Biochemist: The target is a peptide deformylase-like protein from Bradyrhizobium diazoefficiens, and the binder is a nanobody, numbered sequentially along its chain.

The target sequence: MVGACMTIRPLVRYPDRRLAIPARPVTAFDDELRELAADLLDTMRAAPGIGITAPHIGVPLRVVVLELDAKDGARTYVNPEITWASPEMIMHREGSVSMPGVNDEVQRHARVRISYWDLDGTMQTEDSEALRAVCHQHEIDQLDGMFWIQRLSRLKRERLVKKFEKMSRG

The starting nanobody: EVQLVESGGGVVQPGGSLRLSCAASGFTFSLSIMAWYRQAAGIERELIASITFGGRIYYVDSVKGRFTISRDNSENTMYLQMNSLRAEDTGLYYCARFEGLWRGEVYWGQGTLVTVSS

Predicted complex (target, then binder):
């Protein structure tokens, strides 16, 4: 199934400017896309994490991999888009593979509907709630060049950045 | 206060087995990503196995098929069953807890020493 070896790609680290650049849509559903998705999965698992985007490994394409539950396995979302979001909001503790060692609570819509393309180029929709809804919003923000700390209040963001910088000097 | 206490380390011959335990307190264990790291002399800690709160398990290639990570949420304990031990498995084994969804803050135990020697 998977090729002979696992490929762990270098993670982009905050404050790398690439985290602020909107990713481009995928236009070709080919072997390179499948290899990218496999690399993302391998990299996410090794971090470890439950979600990753191509920009997190420095590839400016709109590809997301999520793996929230072992029973459901990993899923790849190509060119995902939120097509509906609930008026109800929830708070959830978030972080990023690109900013290890820190986290804070972020406000998100409680439920979302996602449209996306699978690796075969077939359009799909998904209704999500709770953790999965949070993950979709988090990762789609990243595809749009919005790093998760930008959703924090200015005071919280400043404190969190100082904490991260202190940890990085050690 | 987060506390992680490893146990089960010891001296074993090549080909032998050990079972490590990590007793956890001070956080909601069932909602955490838990991991085992290993540190050989002169080398940085390396991830060897992890288990998410959704049951997703990861192993590095060097331990696949020989090591089994598991968790018991009722006892707030993570385990590492290590079989077919080799000299290169020698090291200090750390329990790690990740706060947050995407590898947030990492909390470490004190480590338990595993020595594989003839």
């Amino acid at each position: 199934m998977v090729g002979a070896c696992m490929t762990i790609r270098p993670l982009v680290r905050y404050p790398d400017r690439r985290l602020a650049i909107p990713a481009r849509p995928v236009t070709a559903f080919d072997d390179e896309l499948r290899e990218l998705a496999a690399d993302l999965l391998d990299t996410m698992r090794a971090a470890p994490g439950i979600g990753i985007t191509a920009p997190h490994i420095g590839v400016p394409l709109r590809v997301v991999v999520l793996e929230l539950d072992a029973k459901d396995g990993a899923r790849t979302y190509v060119n995902p888009e939120i097509t509906w979001a609930s008026p109800e909001m929830i708070m959830h503790r978030e972080g990023s593979v690109s900013m290890p060692g820190v986290n804070d609570e972020v406000q998100r819509h409680a439920r979302v509907r996602i449209s996306y393309w699978d690796l075969d180029g077939t359009m799909q929709t998904e209704d999500s709630e709770a953790l999965r809804a949070v993950c979709h919003q988090h990762e789609i923000d990243q595809l749009d060049g919005m790093f998760w700390i930008q959703r924090l209040s200015r005071l919280k963001r400043e404190r969190l950045v100082k904490k991260f910088e202190k940890m990085s000097r050690g | 206060e987060v506390q992680l206490v490893e146990s089960g380390g010891g001296v074993v011959q090549p080909g032998g087995s050990l079972r490590l335990s990590c007793a956890a307190s001070g956080f909601t264990f069932s909602l955490s990503i838990m991991a085992w790291y290993r540190q050989a002399a002169g080398i940085e800690r390396e991830l060897i196995a992890s288990i998410t709160f959704g049951g997703r398990i990861y192993y590095v290639d060097s331990v696949k098929g020989r090591f089994t990570i598991s968790r018991d949420n009722s006892e707030n304990t993570m385990y590492l069953q290590m079989n077919s031990l080799r000299a290169e498995d020698t090291g200090l084994y750390y329990c790690a807890r990740f706060e947050g969804l995407w590898r947030g803050e990492v909390y470490w135990g004190q480590g338990t020493l595993v020595t594989v020697s003839s």

What does the site look like?

Structural biologist: It includes the target's loop around P48 to G51, a strand and loop from H92 to N103, and helical residues from L131 to E139. All the structures and binding outcomes we discuss are computed, not measured.

Biochemist: The first round makes two swaps in the nanobody's CDR3, E99L and L101H. What happens?

Structural biologist: The pair scores below the starting design, which stays the running best. Neither design has a reliable placement on the target, so contacts cannot explain the difference.

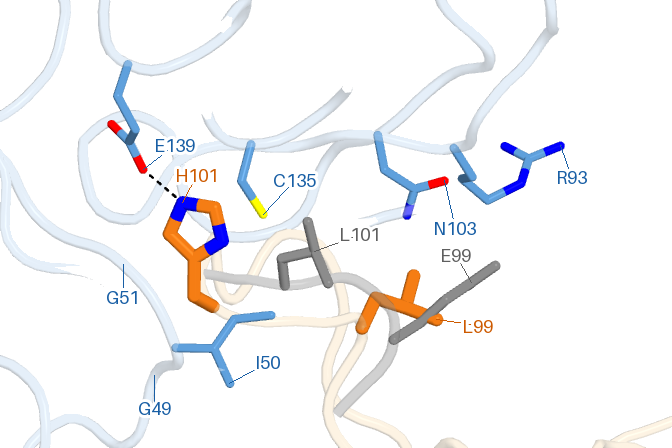
E99L and L101H near target I50, R93 and C135, with the old binder overlaid on the new pose; old side chains are gray, new ones orange and target residues blue. These views use one predicted model apiece and draw its polar contacts as dashes; a bond that most other predictions lack is treated as absent in the text.

Biochemist: What about R103G, in the same loop?

Structural biologist: It is predicted to strengthen binding and is carried forward. The nanobody now takes a defined pose, with its G103 grazing target P48, S96, P100 and G101. Arginine's length or charge may have suited that spot poorly.

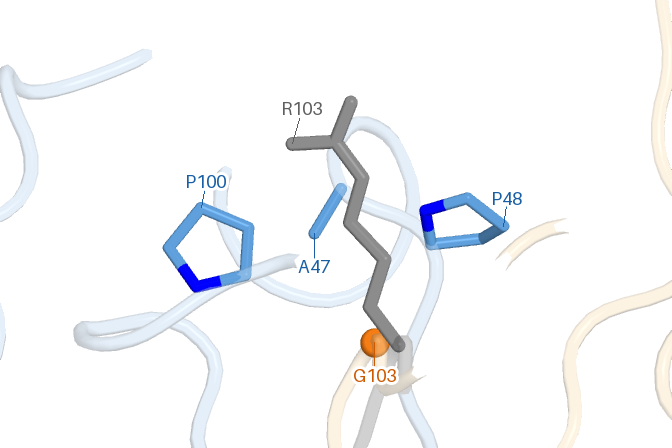
R103G beside target A47, P48 and P100.

Biochemist: And next door, G104T?

Structural biologist: That swap is computed to be unfavorable. The glycine lightly contacts target G101 and V102, and with threonine the pose becomes uncertain. The loop probably needs glycine's small size or backbone freedom here.

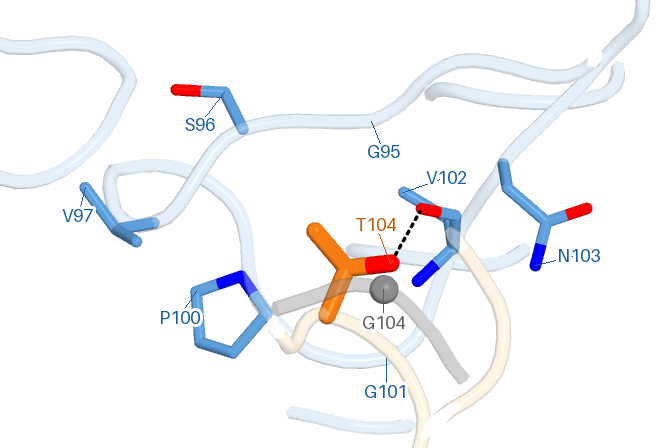
G104T with target G101, V102 and N103.

Biochemist: How do G54Y in CDR2 and G104F fare together?

Structural biologist: They score far below the running best, with no dependable pose. Binder G54 had made a backbone hydrogen bond with target A70, and binder G104 lay against the target loop. A ring could crowd either place, but the effects aren't separated.

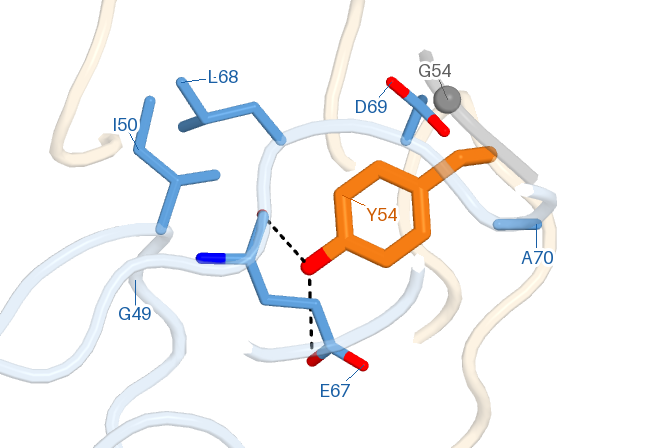
G54Y near target L68, D69 and A70.

Biochemist: Suppose CDR3 takes E99Q and E105M.

Structural biologist: That design is predicted to bind more weakly, and its placement is unclear. Binder E99 had a salt bridge to target R93 and a hydrogen bond to target N103, while binder E105 paired with target K163. Neutral replacements cannot form salt bridges, which plausibly explains the loss.

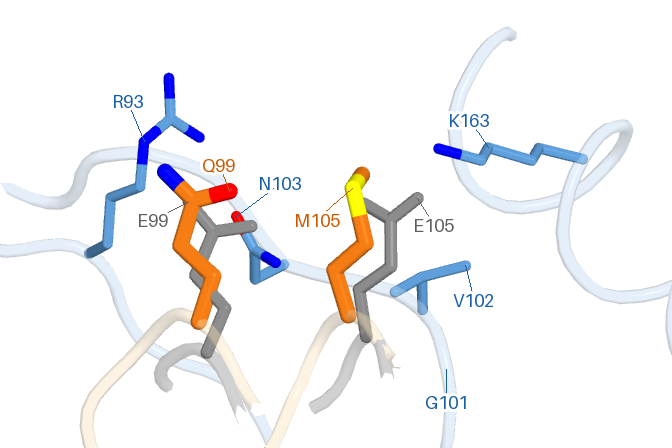
E99Q and E105M with target R93, N103 and K163.

Biochemist: This round combines R56Q, W102T, G103I and G104H. What is the result?

Structural biologist: The set is predicted to weaken binding greatly, leaving no trustworthy pose. Binder R56 had a salt bridge to target E67, and binder W102 filled a pocket lined by target G51, C135 and H138. Both glycines beside the target loop also gain bulk, so no single swap can be blamed.

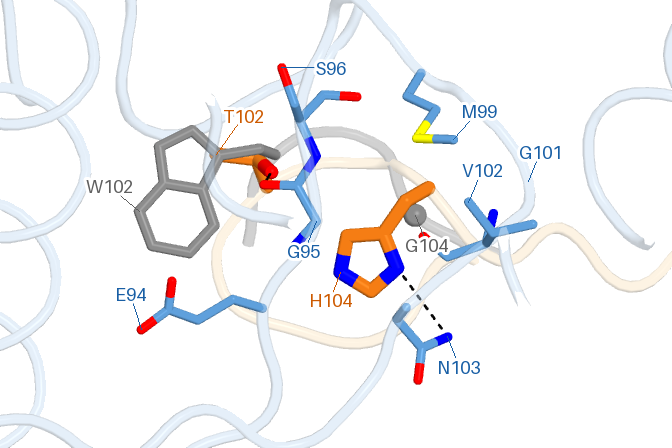
W102T and G104H near target E94, S96 and G101.

Biochemist: What does W102L do alone?

Structural biologist: It is predicted to bind far more tightly and becomes the running best. Leucine gives up tryptophan's hydrogen bond to target E139, but keeps contact with target G51, C135 and H138 and adds I50. Its backbone now bonds to target S96 as well as V97, and binder L101 gains backbone bonds to target R93 and G95. My inference is that the smaller hydrophobic side chain lets the loop seat better against the target's backbone.

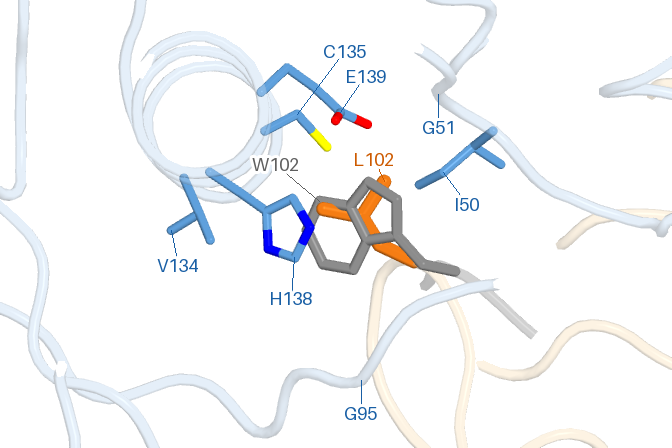
W102L among target I50, G51, C135, H138 and E139.

Biochemist: Over in CDR1, how about F29Y?

Structural biologist: It scores above the running best and is kept. Phenylalanine had no lasting contact, whereas tyrosine lies against target R93, although binder E99 loses its packing there. The hydroxyl may help an aromatic ring settle on this polar patch.

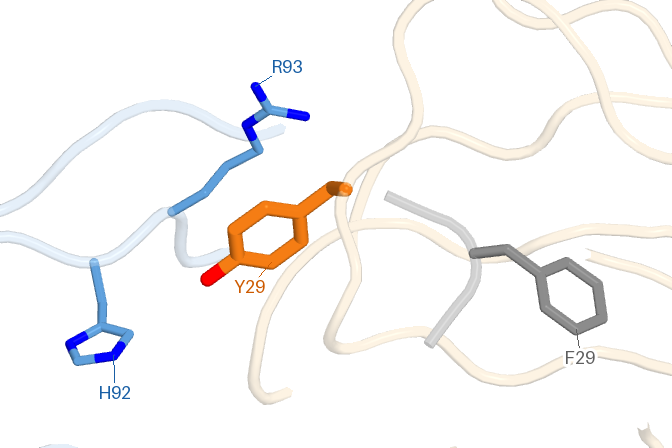
F29Y beside target H92 and R93, with the old binder overlaid on the new pose.

Biochemist: And L31F with I33L, also in CDR1?

Structural biologist: Together they are computed to be favorable, so both go forward. Binder F31 retains contact with target L131 and also reaches target H92, while binder L33 rests on target P48 and G49 as isoleucine did. Binder T52 gains contacts with target I50 and L68, though a few others disappear. The ring's broader surface may help, but neither swap is tested alone.

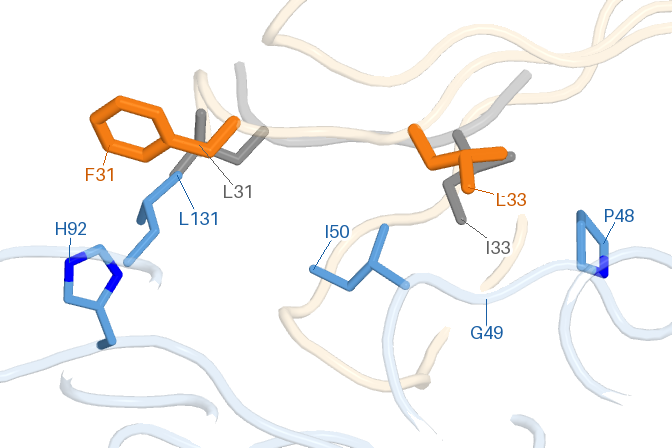
L31F and I33L with target P48, G49, H92 and L131.

Biochemist: What comes of F31Y, G55E, L102D and G104Y?

Structural biologist: The design is predicted to bind much more weakly and cannot be placed reliably. Aspartate would put a charge where leucine nestled against target I50 and C135, which is probably costly. But binder G104, whose backbone bonded to target G101, changes too, as do the residues facing target L131 and A70.

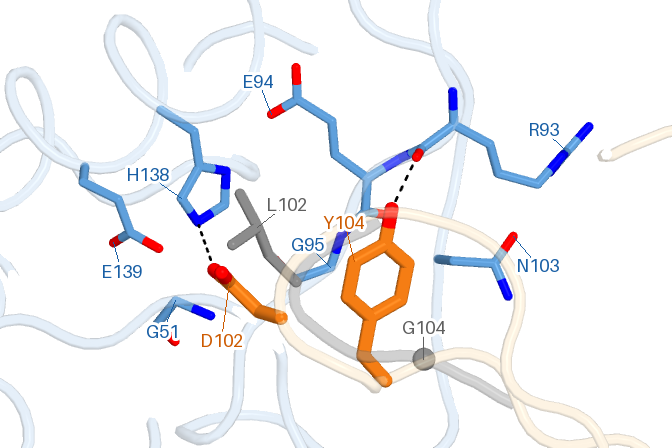
L102D and G104Y near target G51, N103, H138 and E139.

Biochemist: Then take F31Y, L33I, G100H and G104R.

Structural biologist: These score far below the running best, again without a clear pose. Binder G100 had only skimmed target R93 and N103, and binder G104 bonded to the target loop. Enlarging them may distort CDR3, though the CDR1 swaps could contribute.

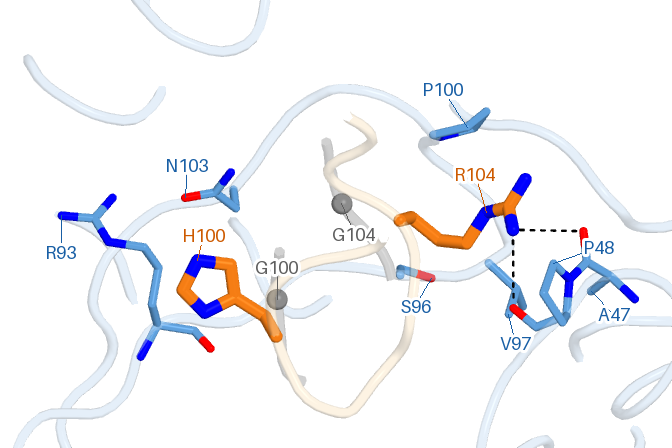
G100H and G104R with target R93, S96 and N103.

Biochemist: What if L102W restores the tryptophan?

Structural biologist: The reversal is predicted to weaken binding, so leucine stays. Tryptophan regains its hydrogen bond to target E139, but the backbone bonds to target S96 and V97 go, as does binder L101's bond to target G95. That suggests backbone pairing matters more than a fuller pocket.

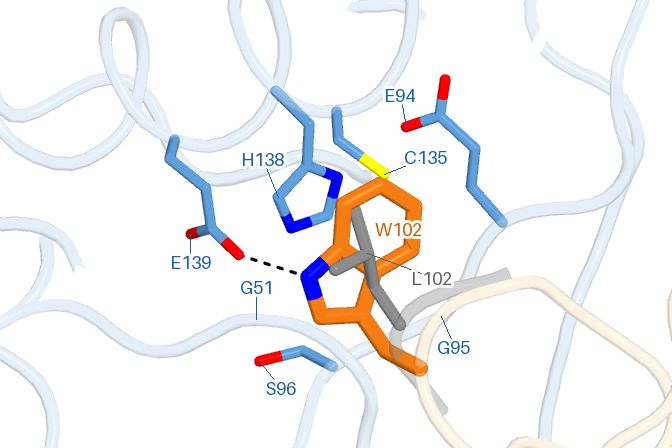
L102W among target G95, S96, H138 and E139.

Biochemist: How does a round of S30D, I57T, F98Y and G103Q turn out?

Structural biologist: It is predicted to strengthen binding, and all four swaps join the running best. Where glycine made only glancing contacts, binder Q103 hydrogen-bonds to the backbone of target P48 and leans on target V97. Binder Y98 touches target P48 as phenylalanine did, and binder positions 30 and 57 have no steady contact before or after. Binder T28 also gains a hydrogen bond to target R93, while binder L102 loses its backbone bond to target V97. Glutamine is a plausible contributor, but its effect isn't isolated.

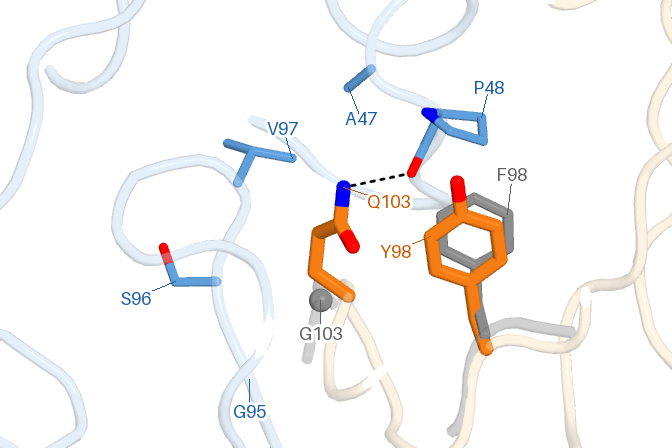
F98Y and G103Q near target A47, P48 and V97.

Biochemist: And L102W on this new background?

Structural biologist: Here it is computed to be strongly unfavorable. Tryptophan hydrogen-bonds to target G51 and E139 and keeps the backbone bond to target S96. However, it lacks leucine's contact with target I50, and binder L101 comes off target C135. The bulky ring may disturb the loop's fit, though the contacts don't fully explain so large a drop.

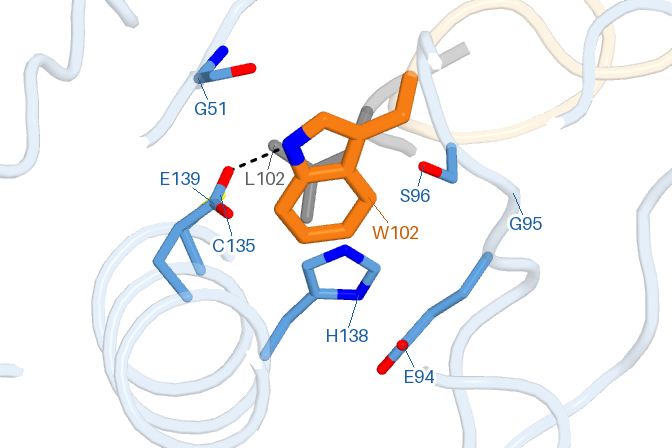
L102W with target G51, S96, C135 and E139.

Biochemist: What do Y29Q and E105T do?

Structural biologist: That variant scores far below the running best. Tyrosine had hydrogen-bonded to target H92 and packed against both H92 and R93, while glutamine only brushes R93. Threonine makes hydrogen bonds to target G101 and N103 but forfeits the salt bridge to target K163. Either loss could matter.

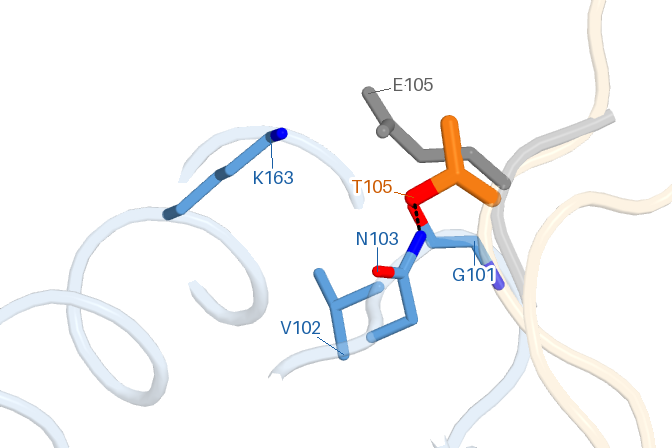
E105T beside target G101, N103 and K163.

Biochemist: How about T28D, Y29L, F31W and Y98F?

Structural biologist: The combination is predicted to weaken binding sharply. Binder positions 28 and 29 lose their hold on the target's H92 and R93 patch, whereas binder W31 and F98 keep their predecessors' partners. That points toward the first two swaps, without proving it.

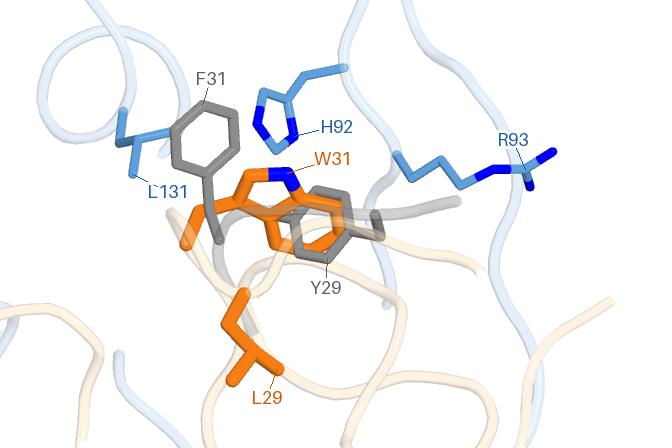
Y29L and F31W near target H92, R93 and L131.

Biochemist: And Y29E by itself?

Structural biologist: It is predicted to bind far more weakly. Glutamate still touches target R93 but loses target H92 and sits near a like charge, the target's E105. Binder T28 and E99 also lose their hydrogen bond and salt bridge to target R93. Tyrosine seems to support a network that a negative charge cannot.

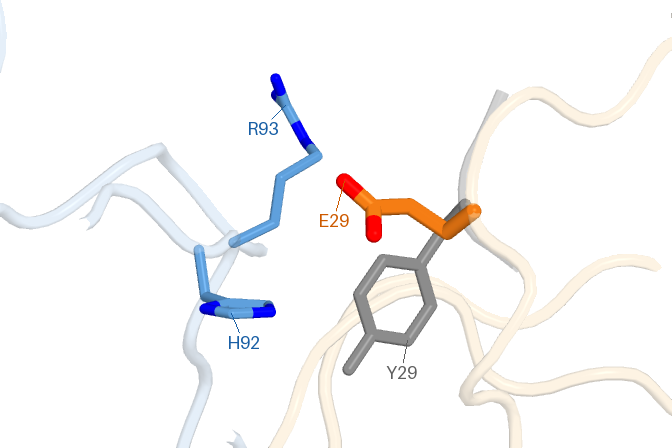
Y29E beside target H92 and R93.

Biochemist: Which design comes out best overall?

Structural biologist: The one carrying F29Y, S30D, L31F, I33L, I57T, F98Y, W102L and R103Q. It is predicted to bind far more tightly than the start, with a confidently modelled interface.

Its sequence: EVQLVESGGGVVQPGGSLRLSCAASGFTYDFSLMAWYRQAAGIERELIASITFGGRTYYVDSVKGRFTISRDNSENTMYLQMNSLRAEDTGLYYCARYEGLLQGEVYWGQGTLVTVSS

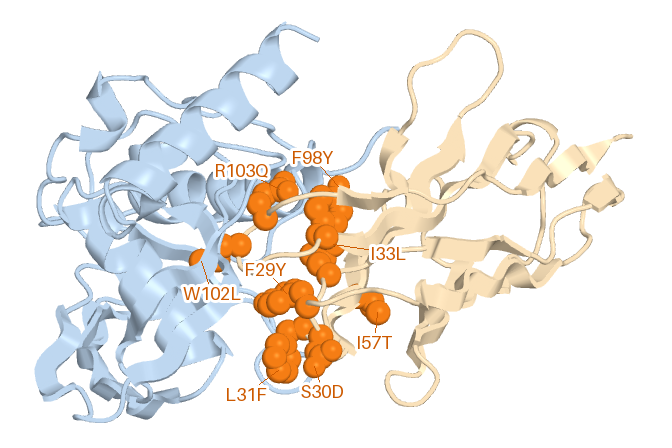
The whole final complex, with the target pale blue, the binder pale orange and side chains that differ from the start as orange spheres.

Biochemist: So what does this target want from a binder?

Structural biologist: The predictions favor a CDR3 with leucines at 101 and 102, packed around target I50 and C135, and a backbone paired with target R93, G95 and S96. In the best design, binder glutamates 99 and 105 meet target R93 and K163, and binder Q103 reaches the backbone of target P48, though those residues are only tested in combinations.

In CDR1, the predictions favor tyrosine at 29 against target H92 and R93, alongside hydrophobic residues at 31 and 33 covering target L131 and P48. CDR2 adds contacts from T52, G54 and R56 to the target's E67 to A70 stretch.

They disfavor tryptophan at binder 102 despite its side-chain hydrogen bonding, arginine at 103 and glutamate at 29. They also favor leaving binder 104 as glycine, since every design that replaces it scores below the running best.